Target, Holliday junction resolvase: MDSVTITIPGAAMGKGRPRIGKTRSGQAIAFTPKPTKTREGVVASLAMDAMGSRDPFSGPVEMVLSAVLPIPKSWPKKRQAAALSGEERPTTKPDLDNIAKLIWDGLNSIVYSDDKQIVRLTADKRYGVNPVTVVTVREIARAP

Starting nanobody (VHH): EVQLVESGGGLVQAGGSLRLSCVASGIIVSSSAMAWYRQPPGNERDWVATIHRDRTYYADSVKGRFTVSRDNAKNTLYLQMNSLEPEDTATYYCWDNKGRIWGQGTLVTVSS

Structure prediction before any mutation:
């Protein structure tokens, strides 16, 4: 079974809320904010690099996503220690589902054709001293 | 062994320019997604720019002022920084995606 791992240094970004705009005819449309599109492009570049010459995975896949968020420097030292040990976990933005959505969109057509191929997702966010997001996508073996 | 060595940092007045270099050994810079990050004093390491193949990406805070590039013959990644502001003060790091390795950093101080 094949897999790929993408490492994205720095604090995780979540997919931004679609903004409501209007066409010239006045119809409402939704669009992705520019910072989100830029970050999706970076994720895509990292994914292309990690895939090398491989074709996108064609069957069901599993995704494991780990996001390490920075510990606020303004917190008391005792609270910073609790964050580092895992006693306190991040309950603020970015939301874990939005982190995952940005990653899914960045990997489309590179790691897999469409993110509906993801049939198992394990995702976690925690505090740490070295902010990073690590994403692993694995092919799932088909039963005979 | 992959090594990344940044240079070109220093003290510059606001509005000035600097060019940072990241010389790589043990990897071919043109075959990897490579990036610049910066760490302001007392803060986290923030993404600045990424180059991969013919594509470049920039953080909003530097777009239009900074340009990432590479020289394949010298196996070197560059960051051209123009119109520098005091907020650009940081240690700048080179990142190689394939090797998952950082350089040692080069300090840039922008005075007003």
């Amino acid at each position: 079974m094949d897999s790929v791992t993408i490492t994205i240094p720095g604090a995780a970004m979540g997919k931004g809320r679609p903004r409501i705009g209007k066409t010239r005819s006045g119809q409402a449309i939704a669009f992705t904010p520019k910072p989100t599109k830029t970050r999706e492009g970076v994720v895509a570049s990292l994914a292309m690099d990690a895939m090398g010459s491989r074709d996108p995975f064609s069957g069901p896949v599993e995704m494991v996503l780990s996001a390490v968020l920075p510990i606020p420097k303004s917190w008391p030292k005792k609270r910073q220690a609790a964050a580092l040990s895992g006693e306190e976990r991040p309950t603020t933005k970015p939301d874990l589902d939005n982190i995952a959505k940005l990653i899914w969109d960045g990997l489309n057509s590179i790691v897999y054709s469409d993110d509906k191929q993801i049939v198992r997702l394990t995702a976690d966010k925690r505090y740490g001293v070295n902010p990073v997001t690590v994403v692993t996508v694995r092919e799932i073996a088909r039963a005979p | 062994e992959v090594q990344l060595v940044e240079s070109g940092g220093g003290l510059v007045q606001a509005g000035g320019s600097l060019r940072l270099s990241c010389v790589a050994s043990g990897i071919i810079v043109s075959s990897s997604a490579m990036a610049w990050y910066r760490q302001p004093p007392g803060n986290e390491r923030d993404w600045v720019a990424t180059i991969h193949r013919d594509r470049t990406y920039y953080a909003d805070s530097v777009k239009g002022r900074f340009t990432v590039s590479r020289d394949n013959a010298k196996n070197t990644l560059y960051l051209q920084m123009n119109s520098l502001e005091p907020e650009d003060t940081a240690t700048y790091y080179c990142w190689d995606n394939k090797g998952r390795i950082w350089g040692q950093g080069t300090l840039v101080t922008v005075s007003s």

The site combines a helical face of the target, from K34 to A50, with strand residues T5, T7, P9 and P70. Binder W47, H52, R55 and Y57 lie along the helix, while A33, N97 and K98 gather around target D49. Binder Y37, W95, R100 and W102 cover the target strand from T5 to P9, and binder E44 rests against target P70. Numbering is sequential along each chain rather than by antibody convention.

All structures and outcomes here are computed predictions, and none has been measured. Each step makes one mutation in the incumbent, the best binder so far.

## Step 1: K98→H

K98→H, in CDR3, is predicted to stabilize the complex and is carried forward. The lysine forms a salt bridge with target D49, whereas the histidine only grazes that residue. These contacts do not explain the gain, but they suggest that the salt bridge is dispensable.

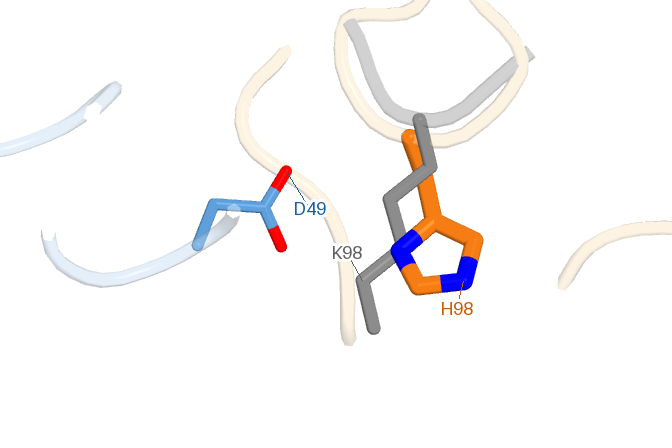
K98→H beside target D49, with the old side chain gray, the new one orange and the target blue. These views use one predicted model apiece and draw its polar contacts as dashes; the text goes by what most predictions agree on, which may be fewer bonds.

## Step 2: H98→Y

With H98→Y, predicted affinity decreases sharply, so H98 stays. Tyrosine makes as little contact with target D49 as histidine does, but the binding pose moves. The larger ring may be hard to accommodate in the original arrangement.

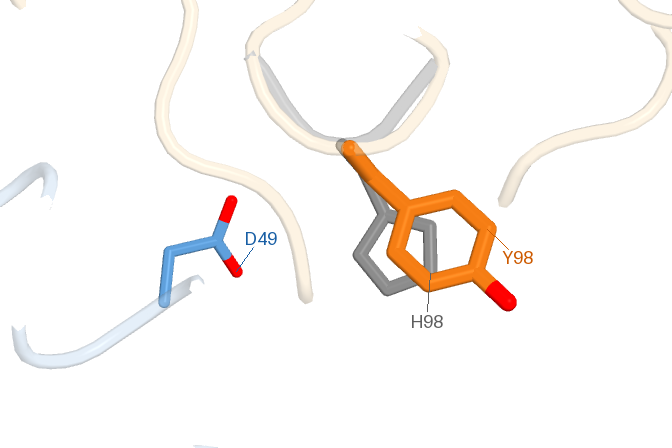
H98→Y beside target D49.

## Step 3: R100→L

R100→L, in CDR3, is strongly disfavored by the calculation. Arginine lies against target T5 and hydrogen-bonds to its backbone; with leucine, the model cannot place the binder reliably. A hydrocarbon side chain cannot supply that bond, which may account for the loss.

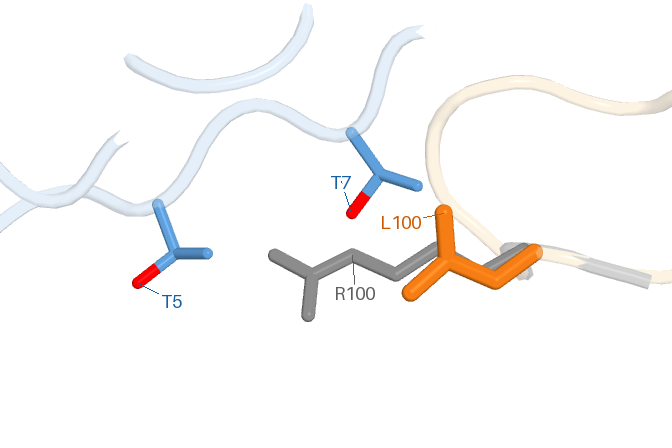
R100→L overlaid on the incumbent's pose, near target T5 and T7.

## Step 4: T50→S

Predicted binding is greatly reduced by T50→S, in CDR2. Threonine only brushes target V42, yet the serine variant has no dependable pose. So faint a contact hardly explains the result, though the missing methyl group might support neighboring binder side chains.

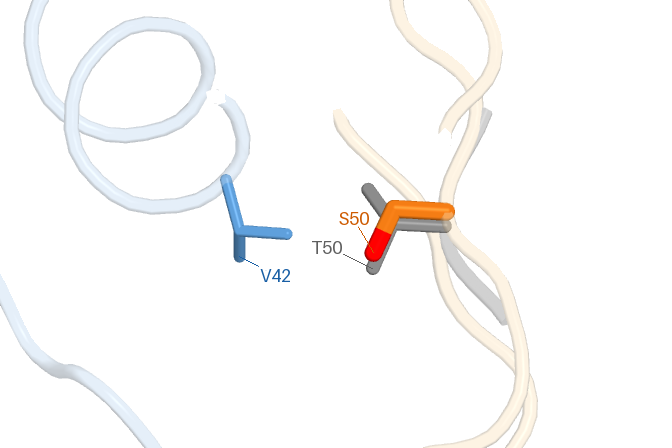
T50→S beside target V42.

## Step 5: R100→T

R100→T makes the nanobody much less likely to bind, by the model. Arginine's contact with target T5 gives way to an uncertain placement of the binder. Threonine is polar but short, so this result and the leucine one suggest a need for both reach and a hydrogen-bond donor.

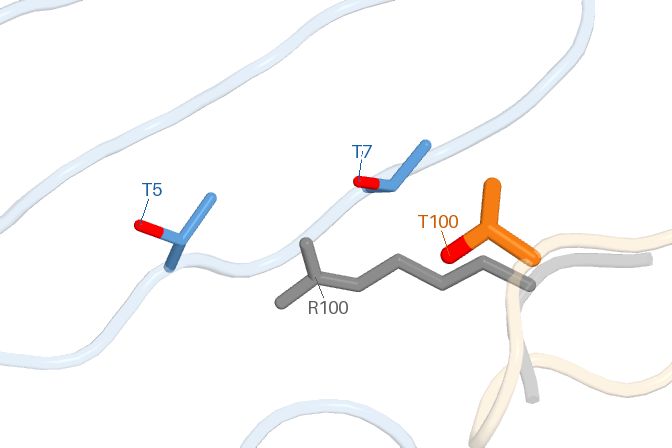
R100→T superimposed on the incumbent's pose, with target T5 and T7.

## Step 6: H52→F

Predicted affinity increases with H52→F, in CDR2, and this variant becomes the incumbent. Histidine sits against target S45 and M48; phenylalanine keeps those contacts and extends to D49. Elsewhere, binder T50 settles against target V42, binder R55 against target M48, and binder H98 against target D49. The larger, nonpolar ring plausibly suits the methionine and helps seat the binder along the helix.

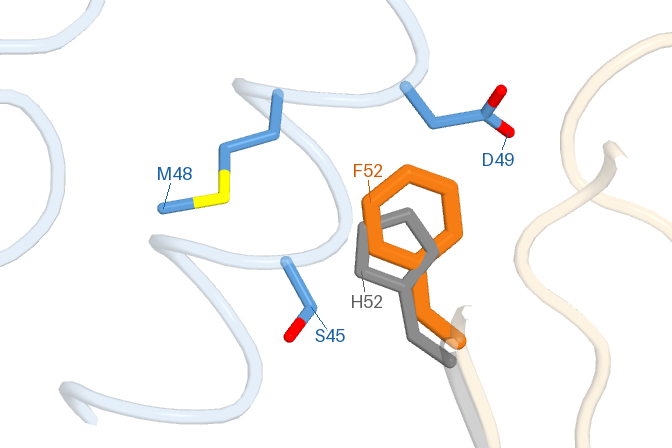
H52→F with target S45, M48 and D49.

## Step 7: Y57→F

Y57→F, in CDR2, leaves predicted binding essentially unchanged, and the incumbent keeps Y57. Tyrosine covers target T38, G41 and V42 and hydrogen-bonds to S45 and the G41 backbone. Phenylalanine retains only the packing against G41 and V42. The hydroxyl seems to add little overall, perhaps because its bonds merely replace bonds to water.

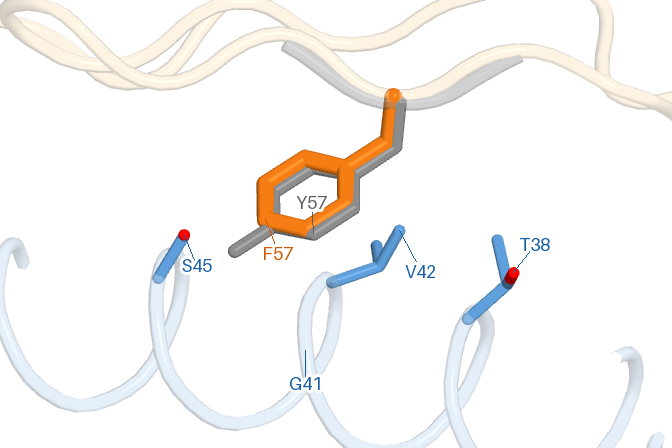
Y57→F with target T38, G41, V42 and S45.

## Step 8: S32→K

S32→K, in CDR1, is predicted to destabilize the complex severely. Serine makes marginal contact with target D49, and with lysine no convincing pose emerges. Despite the nearby negative charge, a long cationic side chain may not fit here.

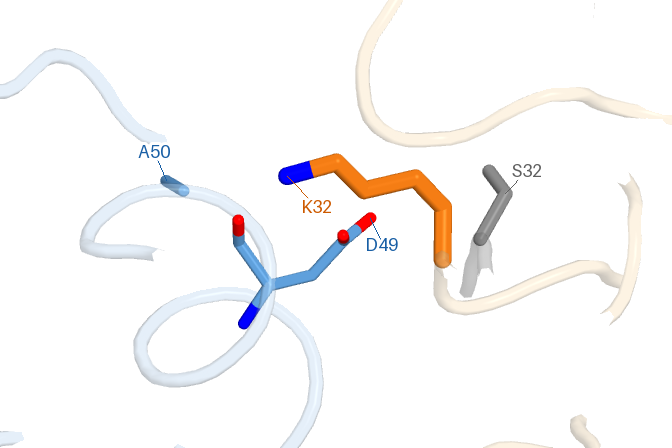
S32→K overlaid on the incumbent's pose, near target D49 and A50.

## Step 9: Y57→H

The calculation heavily disfavors Y57→H. Tyrosine spans the target helix from T38 to S45, while the histidine variant cannot be placed with confidence. Since phenylalanine is tolerated, the likely problem is the smaller, more polar ring rather than the missing hydroxyl.

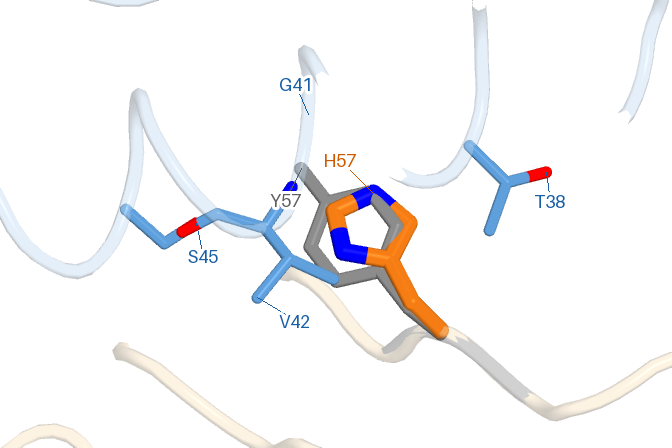
Y57→H laid onto the incumbent's pose, with target T38, G41, V42 and S45.

## Step 10: T50→V

T50→V brings a large decrease in predicted affinity. Threonine and valine both rest against target V42, so the contacts offer no explanation. Serine keeps the hydroxyl and valine keeps the branched shape, yet each fares badly, suggesting that the position needs these features together.

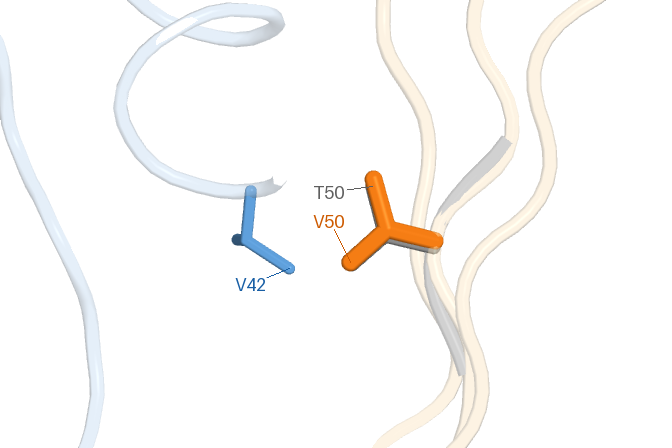
T50→V beside target V42.

## Step 11: W95→H

By the model, W95→H in CDR3 leaves the nanobody far less likely to bind. Tryptophan lies across target T7 and P9, and with histidine the pose becomes uncertain. Proline often packs well against a broad aromatic face, and histidine probably offers too little of one.

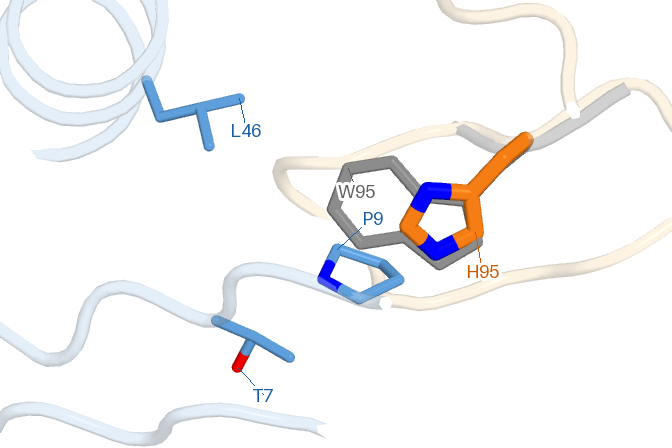
W95→H overlaid on the incumbent's pose, with target T7, P9 and L46.

## Step 12: R55→T

Predicted affinity stays about level with R55→T, in CDR2, and the mutation is not adopted. Arginine leans on target M48, whereas threonine has no persistent target contact. Binder Y57 also loses its hydrogen bond to target S45. Neither interaction appears essential, which for the hydrogen bond agrees with step 7.

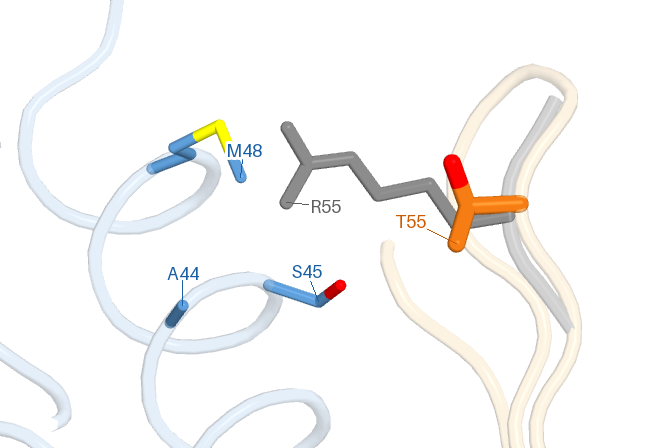
R55→T near target A44, S45 and M48.

## Step 13: W95→I

W95→I greatly reduces predicted binding. Without the tryptophan over target T7 and P9, the model again finds no reliable arrangement. Neither a small aromatic ring nor a branched hydrocarbon substitutes, which points to a need for tryptophan's large, flat surface.

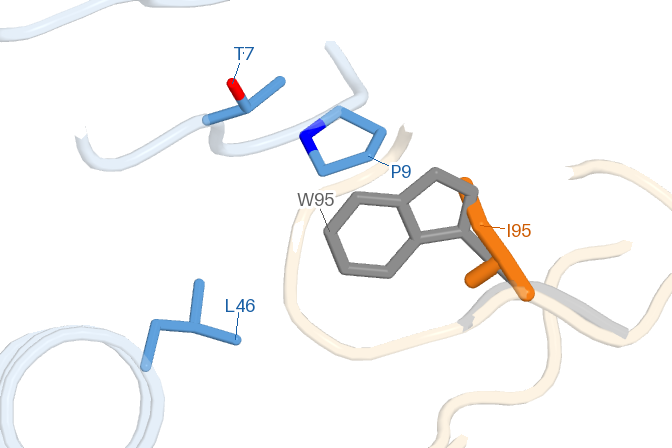
W95→I superimposed on the incumbent's pose, with target T7, P9 and L46.

## Step 14: A33→I

A33→I, in CDR1, is predicted to destabilize the complex substantially. Alanine sits against target D49, with a backbone hydrogen bond joining them; the isoleucine variant has no well-defined pose. Added bulk may prevent the close approach that this bond requires.

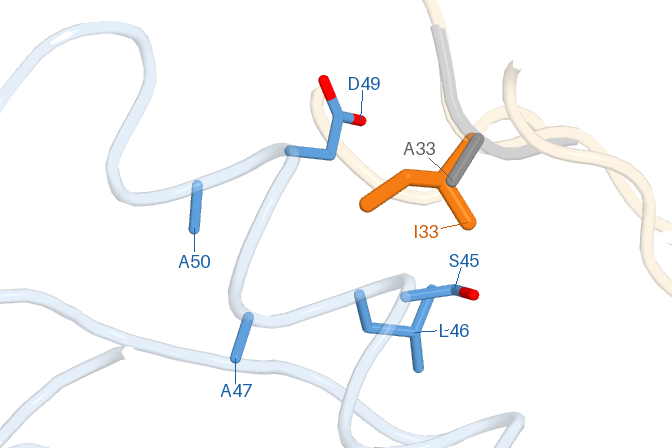
A33→I laid onto the incumbent's pose, near target S45, L46, D49 and A50.

## Step 15: H98→R

H98→R is neither favored nor disfavored to any clear degree by the calculation, so H98 remains. In the incumbent, histidine now touches target D49 and hydrogen-bonds to it. Arginine forms a salt bridge instead, and binder K63 no longer sits near the like-charged target K34. These seemingly helpful electrostatic changes bring no evident net gain.

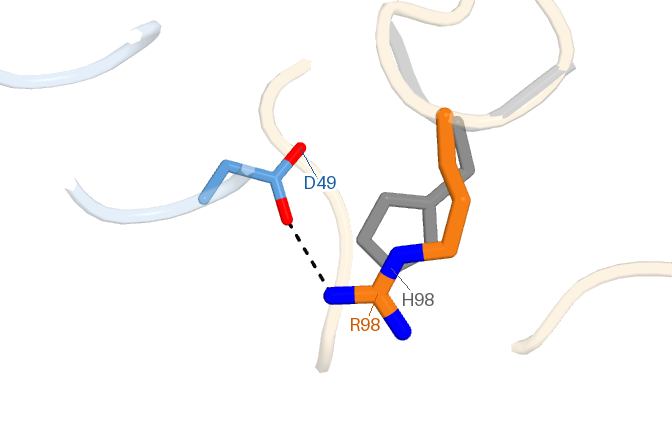
H98→R beside target D49.

## Step 16: A33→K

Predicted affinity decreases steeply with A33→K. Alanine's close fit against target D49 gives way to an unreliable pose, even though lysine could in principle pair with that acid. Taken with isoleucine, this suggests that space is the constraint at position 33.

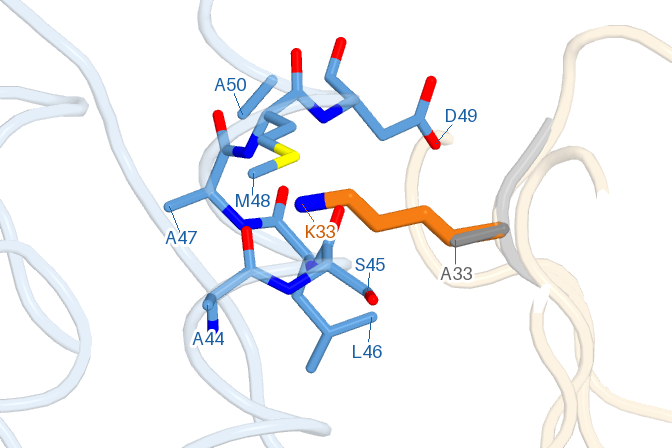
A33→K overlaid on the incumbent's pose, with target residues A44 through A50.

## The final design and what the target wants

The best design carries K98→H + H52→F, and its predicted binding is greatly improved over the start.

Final nanobody: EVQLVESGGGLVQAGGSLRLSCVASGIIVSSSAMAWYRQPPGNERDWVATIFRDRTYYADSVKGRFTVSRDNAKNTLYLQMNSLEPEDTATYYCWDNHGRIWGQGTLVTVSS

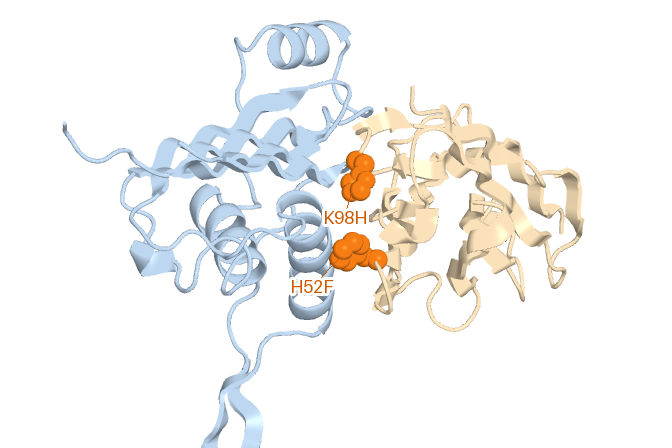
The final complex, with the target pale blue, the binder pale orange and the side chains from K98→H + H52→F as orange spheres.

The predictions favor a binder that covers both the helix and the strand with aromatic side chains. On the helix, they prefer phenylalanine to histidine at binder position 52, against target S45, M48 and D49, and accept tyrosine or phenylalanine at 57, over target G41 and V42. On the strand, they favor binder W95 across target T7 and P9, with the long hydrogen-bond donor R100 reaching the backbone of target T5.

Around target D49, fit appears to matter more than opposite charge. The predictions favor keeping binder S32 and A33 small, with histidine at 98 and arginine a comparable alternative. They also favor threonine at binder position 50, while 55 accepts arginine or threonine. Binder Y37, E44, W47, N97 and W102 contact the target in the modelled interface too, but their importance is untested.

The changes to avoid, by the model, are bulk at binder position 33, lysine at 32, tyrosine at 98, histidine at 57, smaller side chains at 95 or 100, and even the conservative serine or valine at 50.